# Designing an antibody Fv against UPF0235 protein E6I44_11725

The target was UPF0235 protein E6I44_11725 from a Chloroflexota bacterium, possibly a single domain of it.

Target sequence: MLALRRDGERVTFTIRVTSRAAANSVGGERDGALLVRVSAPPVEGKANRAVIVLLAEALGLPKSAVRVERGTTARTKRVSVPRDAEAALQRLTK

Starting Fv: VH: EVQLVQSGGDLVQPGGSLRLSCAVSGFTSRDHTGTWVRQAPGRGLEWVSLIYFGGGTHYADSVKGRFTISRDNSKNTLYLQMNSLRVEDTAVYYCARKYYFIFGGDSFDYWGQGTLVTVSS VL: DIQMTQSPSALSASVGDRVTITCQASQDIQGDLNWYQQKPGKAPKLLIYDASLRATGVPSRFSGGGSGTDFTFTISSLQPEDIATYYCHQDWVFPWTFGQGTKVELK

In silico complex, binder last:
Amino acid sequence: MLALRRDGERVTFTIRVTSRAAANSVGGERDGALLVRVSAPPVEGKANRAVIVLLAEALGLPKSAVRVERGTTARTKRVSVPRDAEAALQRLTK
Amino acid sequence: EVQLVQSGGDLVQPGGSLRLSCAVSGFTSRDHTGTWVRQAPGRGLEWVSLIYFGGGTHYADSVKGRFTISRDNSKNTLYLQMNSLRVEDTAVYYCARKYYFIFGGDSFDYWGQGTLVTVSS
Amino acid sequence: DIQMTQSPSALSASVGDRVTITCQASQDIQGDLNWYQQKPGKAPKLLIYDASLRATGVPSRFSGGGSGTDFTFTISSLQPEDIATYYCHQDWVFPWTFGQGTKVELK
């Protein structure tokens, strides 16, 4: 299952990013991390931007509510969202 | 060749209801973030509502509780149910959709032709 | 709500002129600023997204820049078909908001 840390009004979780994918997608879980595929190249900024947009759309959030906390250049990233989005986040792991 | 074809605009009285439709033609698509934007005669653009491909919805304060955005993915159609209509809801209503998941941003590539809604006694 | 203020409200220019429109956000919106073109009786058309990126098929004479609160939109060499109203739009926070528009006319 997805490993979550609850910290006040936010939840933090790990994503595993595949760059240069054929299409953007989010869903499924491996080793406690949410799987995210983006077509953007693994260039700093572009991959993170694509991740933020995709997660916001998938979770029904404004982009300002999705934060990349760590791993801005790494394939494994720590992300936080408002705690109210936890149920929607758990549904993405399936 | 991709077109968003709108329907459902009409003249209605205050307090009335109307459902706008926006269908994609000319290309098969799965899930798209969709939005409604309106323009009162002689005025600028005003965002009305959004539905994300994941199903989350958002509304402008002026329409919350009266308008409902929805979609039917099997028909590739976006809807706006408008209840308790007011004179100030008079506008051309545009639908727009984000067609490709490979673009960054929330910007909308494809727009319908617009449909006039007139609310008048 | 974030207010988007465009300058100027209207302008006249000749074919070949460089046209610049500014857009100011009342709060920091990062780079989440889009530019739309609208001709009379037509739907808006996306030109620039994320402040500086051209949408598919948009000619290179159109460009955008800026971040935070101050943004610019430029037509490097105005063509007759560029006569339209231009709107900036922020999609950082809800409600999404547009600028009031800038009408570009041929001199």

Its site ran from a helix bearing R49 and E57, through the G60–P62 loop, to K63 and S64, with loop residue N24 also involved. Numbering is sequential along each chain, and binder residues carry a VH or VL label. All structures and binding effects were computed, and none has been tested experimentally.

## VH T to I at position 33, VL D to Y at position 50, VL F to W at position 94

These mutations rendered the binder less potent in prediction, and the starting design remained the running best. VH T33 had grazed target E57, VL D50 had formed a salt bridge with R49, and VL F94 had rested on P62. The candidate could not be placed reliably. Losing the charge opposite R49 may have contributed.

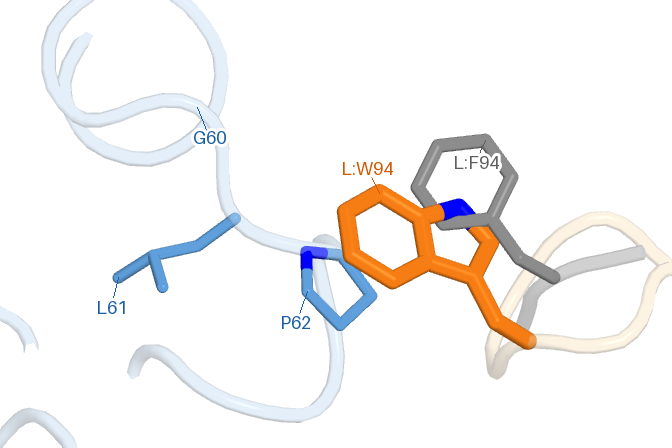
VL F to W at position 94 near G60, L61 and P62, with the old side chain gray, the new one orange and target residues blue. Each close-up shows one of several predicted models, with close polar atoms joined by dashes; a bond that most other predictions lack is treated as absent in the text.

## VH F to E at position 101, VL W to Y at position 92

Applied to the running best, this pair was predicted to disfavor binding and was dropped. VH F101 in CDR-H3 had packed against target N24. VL W92 in CDR-L3 had covered K63 and S64, hydrogen bonding to S64 through its backbone. No dependable model emerged to explain the decline.

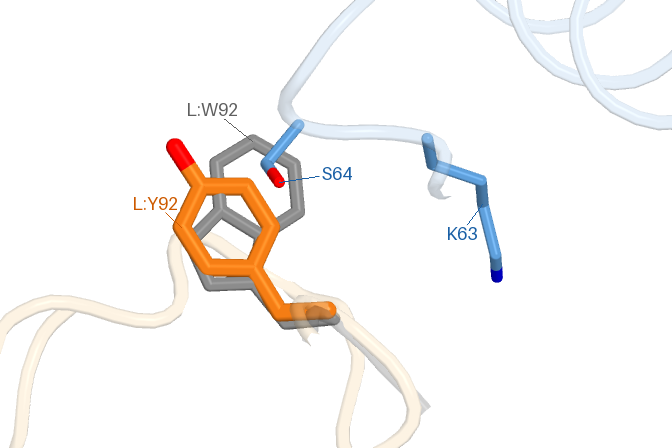
VL W to Y at position 92, with target K63 and S64.

## VH G to R at position 56, VH F to Y at position 101

In simulations of the complex, this candidate bound less favorably than the running best and was discarded. VH G56 in CDR-H2 had brushed target G60, and VH F101 had lain against N24. Arginine added bulk and charge, and tyrosine a hydroxyl, but the uncertain pose left the cause unknown.

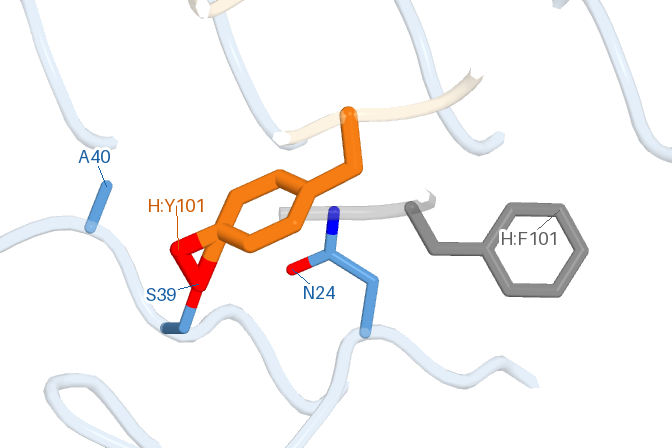
VH F to Y at position 101, with target N24, S39 and A40.

## VH F to E at position 101, VL V to D at position 93

Predicted affinity for this pair was greatly improved, making it the running best. VL V93 in CDR-L3 had scarcely reached target S64, whereas the aspartate packed against it and formed a hydrogen bond, a natural pairing for carboxylate and serine. VH E101 gave up the N24 contact and found no stable partner.

The pose shifted, bringing VH I102 onto A50 and moving the backbone hydrogen bond of VL W92 from S64 to K63. The new S64 contact was a plausible source of the gain, though neither mutation was tried alone.

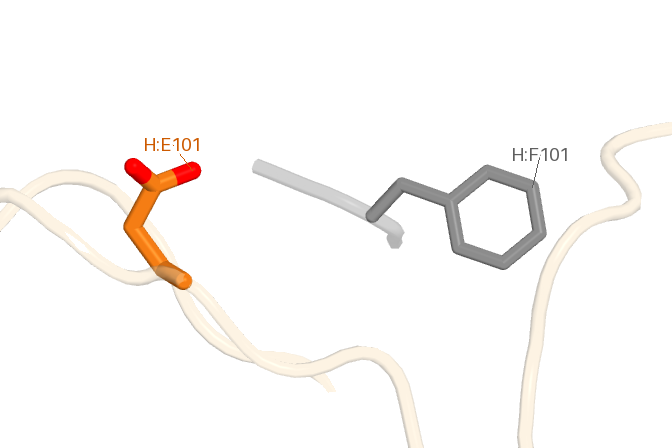
VH F to E at position 101, with the old binder laid onto the new pose and no target residue near enough to draw.

## VH H to F at position 58, VL D to N at position 91

This candidate's modeled binding was judged worse than the running best's, and it was dropped. VH H58 in CDR-H2 had hydrogen bonded to the target's G60 backbone, where phenylalanine could only pack. In CDR-L3, the salt bridge from VL D91 to K63 became a hydrogen bond, so charge neutralization may have been costly. The pose also moved, taking VH I102 and F103 off A50 and breaking the backbone bond between VL W92 and K63.

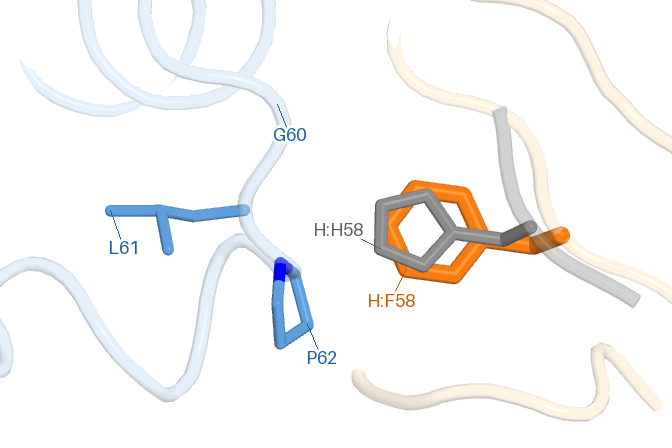
VH H to F at position 58, with target G60, L61 and P62.

## VL D to S at position 32, VL D to E at position 50, VL F to Y at position 94

These mutations lowered the binder's predicted potency and were not kept. VL D32 in CDR-L1 had formed salt bridges with target R49 and K63, while serine only hydrogen bonded to R49. However, the longer VL E50 in CDR-L2 bridged to both, VL Y94 stayed on P62, and VL Q30 gained a hydrogen bond to R49. With so much compensation, the contacts offered no clear explanation.

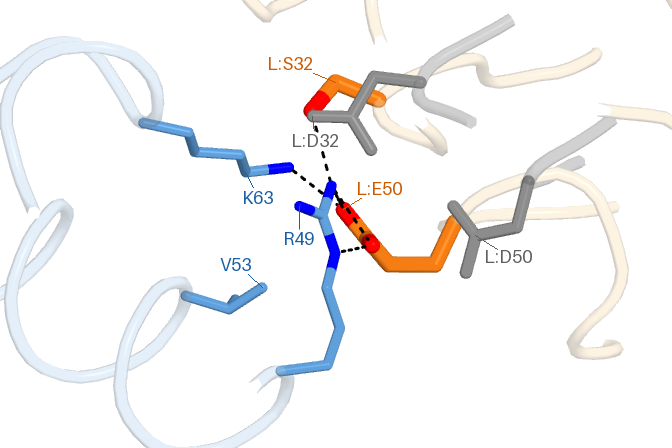
VL D to S at position 32 and D to E at position 50, with target R49, V53 and K63.

## VH H to S at position 58, VL D to Q at position 32

Applied to the running best, this pair was roughly binding-neutral in the model and was not adopted. VH S58 lost the hydrogen bond to target G60. VL Q32 gave up aspartate's salt bridges but still packed against K63 and hydrogen bonded to it, and VL F94 picked up L61. Neither the histidine's bond nor this negative charge appeared essential.

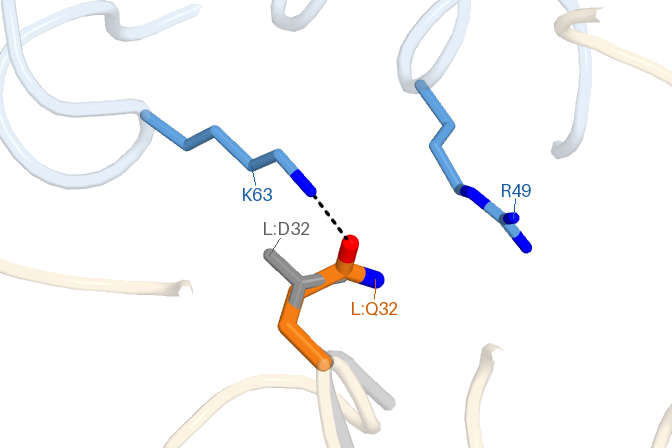
VL D to Q at position 32, with target R49 and K63.

## VH Y to F at position 52, VL D to L at position 93

In simulations, this candidate bound far less favorably than the running best and was rejected. VH Y52 in CDR-H2 had packed against target E57 and G60 and hydrogen bonded to the L61 backbone, while VL D93 had bonded to S64. Neither replacement side chain can form such bonds, which may explain why no credible pose was found.

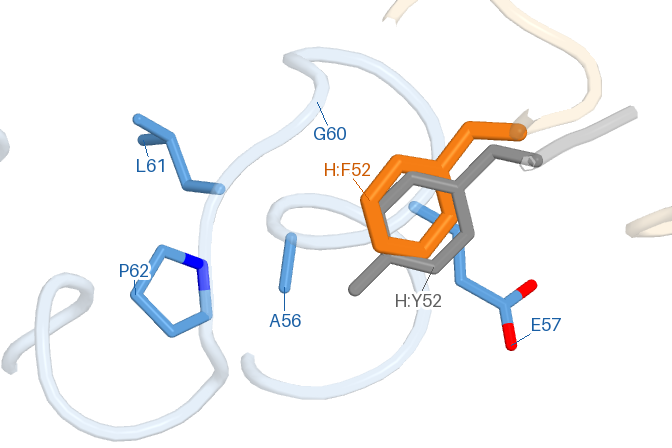
VH Y to F at position 52, with target A56, E57, G60, L61 and P62.

## VH G to S at position 54, VH Y to L at position 100, VH I to R at position 102

Predicted affinity for this trio was improved, and it became the running best. VH G54 and Y100 had lacked stable target contacts. In a shifted pose, VH S54 hydrogen bonded to the E57 backbone and packed against A58, and the VH L100 backbone bonded to N24. VH R102 surrendered isoleucine's packing on A50, V53 and L54, but VH F53 settled onto L54, E57 and A58. A closer fit of CDR-H2 against the helix may have outweighed that loss.

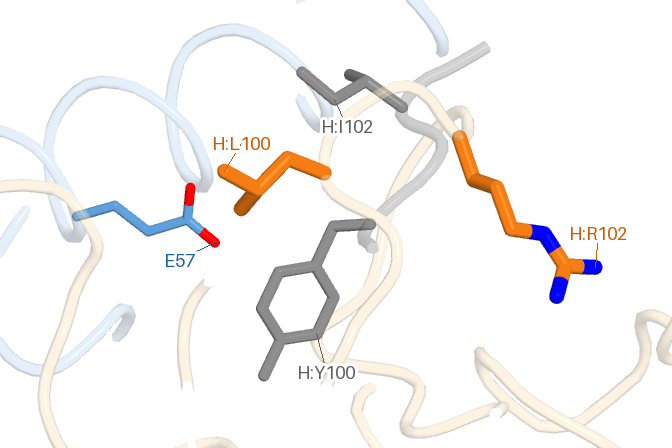
VH I to R at position 102 and Y to L at position 100 near target E57, with the old binder laid onto the new pose.

## VH H to Y at position 58, VH F to V at position 103, VL D to Q at position 32

This candidate's modeled binding was judged about equivalent, so the running best stood. VH Y58 kept the hydrogen bond to target G60 and added packing. The smaller VH V103 only skimmed S39, where phenylalanine had covered S39, A40 and P41. VL Q32 again traded salt bridges for a hydrogen bond to K63. VH F53 left L54 and VH L100 lost its N24 bond, suggesting that these contacts were dispensable or offset.

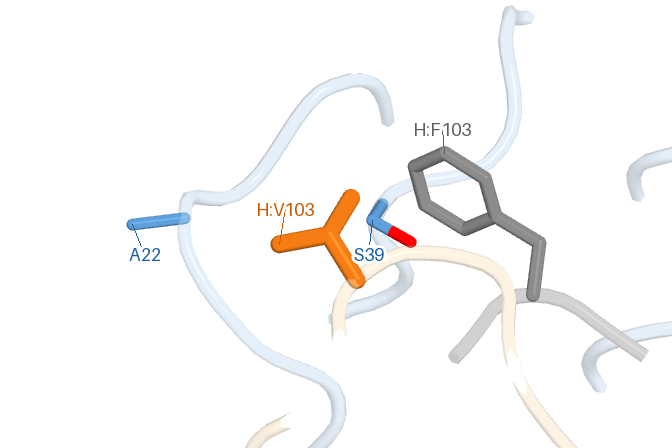
VH F to V at position 103 near target A22 and S39, with the old binder laid onto the new pose.

## VH F to R at position 53, VL D to T at position 93

These mutations rendered the binder less potent in prediction and were dropped. VH F53 had lain across target L54, E57 and A58, but arginine hardly reached E57 despite its opposite charge. VL T93 kept a hydrogen bond to S64 without the packing. VL W92 gained a backbone bond to S64, and VH L100 lost its bond to N24. Removing the ring from a largely nonpolar patch was a likely cost.

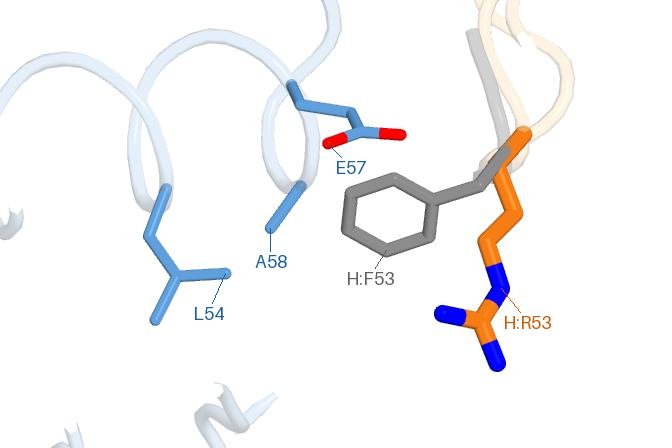
VH F to R at position 53, with target L54, E57 and A58.

## VL Q to R at position 30, VL W to Y at position 92

Applied to the running best, this pair was predicted to favor binding and was carried forward. VL Q30 in CDR-L1 had held no stable contact, whereas arginine reached the backbone of target K63 and V66. Its long side chain, rich in hydrogen bond donors, suits exposed carbonyls and may have driven the gain. VL Y92 kept the packing and backbone bond at S64 but no longer covered K63. VH T33 gained a hydrogen bond to E57, while the VH L100 bond to N24 and the VL D32 salt bridge to R49 disappeared.

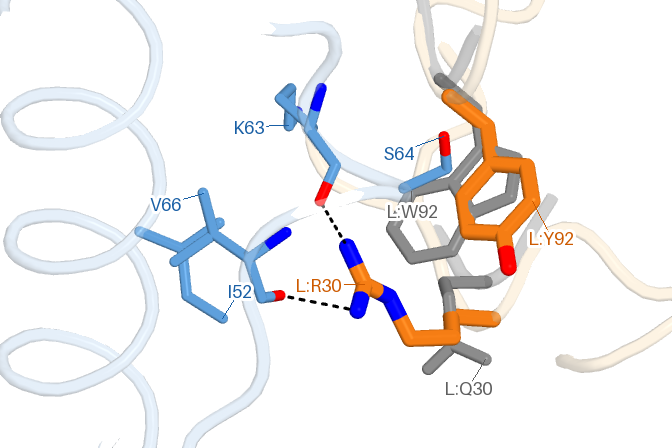
VL W to Y at position 92 and Q to R at position 30, with target I52, K63, S64 and V66.

## VH F to I at position 53, VL R to V at position 30

In simulations, this candidate bound far less favorably than the running best and was discarded. VH I53 made no lasting target contact, suggesting that hydrophobicity alone could not replace the ring. VL V30 lost the bonds to K63 and V66 and merely grazed R49. The pose shifted, separating VH T33 from E57 and VH Y52 from A56, and breaking the VL D50 salt bridge to R49.

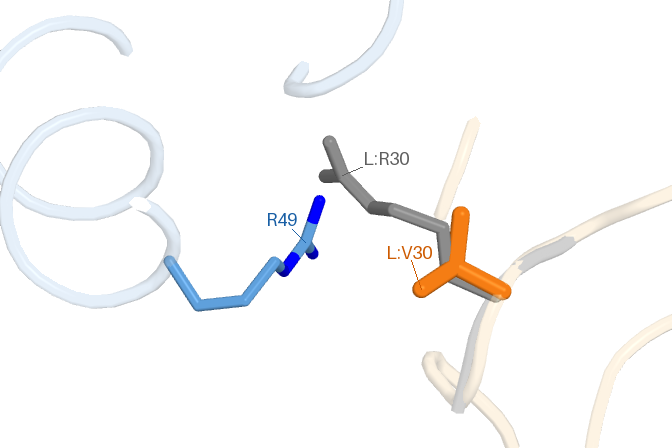
VL R to V at position 30 near target R49, with the old binder laid onto the new pose.

## VH L to R at position 100, VL Y to F at position 92

Predicted affinity for this pair was essentially unaltered, and it was not retained. VH L100 had packed against target N24, while arginine only brushed V53. VL F92 preserved the S64 contacts and added a backbone bond to K63, though VH T33 lost its bond to E57. The tyrosine hydroxyl seemed unnecessary, consistent with hydrogen bonding through the backbone.

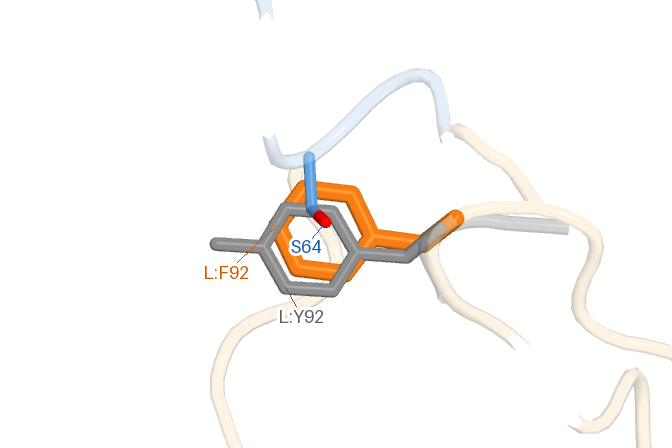
VL Y to F at position 92, with target S64.

## VH H to N at position 32, VH D to E at position 109

This candidate's modeled binding was judged about equivalent, leaving the running best in place. VH H32 in CDR-H1 had only skimmed target E57, and asparagine made no stable contact. Neither acid at VH position 109 in CDR-H3 engaged the target, so both positions appeared peripheral.

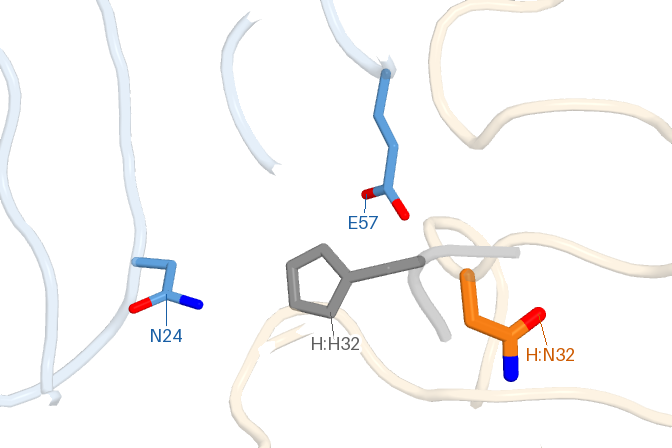
VH H to N at position 32, with target N24 and E57.

## VH S to Y at position 54, VL Y to W at position 92

These mutations rendered the binder far less potent in prediction and were rejected. VH Y54 still packed against target A58 but lost serine's bond to the E57 backbone. VL W92 kept the S64 contacts and covered K63 again, and VL D32 regained its R49 salt bridge. However, the pose shifted, pulling VH T33 and F53 from E57 and VH Y52 from A56. Since tryptophan had been accommodated earlier, the bulky tyrosine beside the helix was the likelier cause.

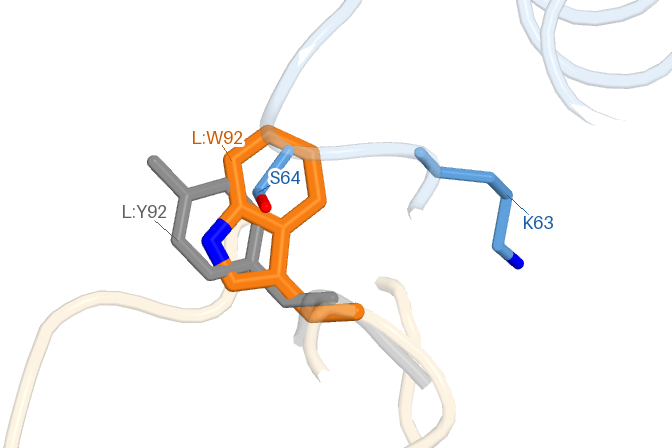
VL Y to W at position 92, with target K63 and S64.

## The final design

The best design overall was the candidate that introduced VL R30 and Y92, and it also carried VH S54, L100, E101 and R102 and VL D93. Its predicted binding was far better than the start's, with a confidently modeled interface.

Final Fv: VH: EVQLVQSGGDLVQPGGSLRLSCAVSGFTSRDHTGTWVRQAPGRGLEWVSLIYFSGGTHYADSVKGRFTISRDNSKNTLYLQMNSLRVEDTAVYYCARKYLERFGGDSFDYWGQGTLVTVSS VL: DIQMTQSPSALSASVGDRVTITCQASQDIRGDLNWYQQKPGKAPKLLIYDASLRATGVPSRFSGGGSGTDFTFTISSLQPEDIATYYCHQDYDFPWTFGQGTKVELK

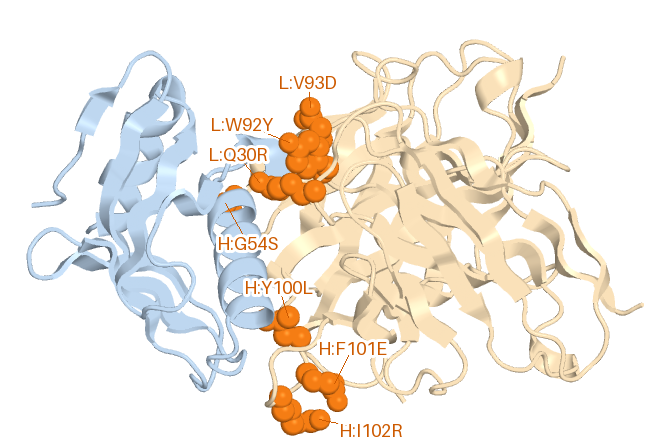
The final complex, with the target pale blue, the binder pale orange and side chains that differ from the start as orange spheres.

## What the predictions favored

Because mutations came in groups, these preferences are inferences. Along the target's L54–L61 stretch, the predictions favored CDR-H2 with a hydrogen-bonding tyrosine at VH 52, an aromatic ring at VH 53 and a small polar serine at VH 54.

On the other side, they favored aspartates at VL 50 and 91 facing target R49 and K63, and arginine at VL 30 reaching the K63 and V66 backbone. Target S64 was best served by an aromatic residue at VL 92 and aspartate at VL 93, with VL F94 resting on P62. VH 32, 58, 100, 103 and 109 and VL 32 accepted some substitutions.

The changes to avoid were removing the ring at VH 53, adding bulk at VH 54, replacing the acids at VL 50 and 91 with neutral residues, and stripping hydrogen-bonding groups from VH 52, VL 30 or VL 93.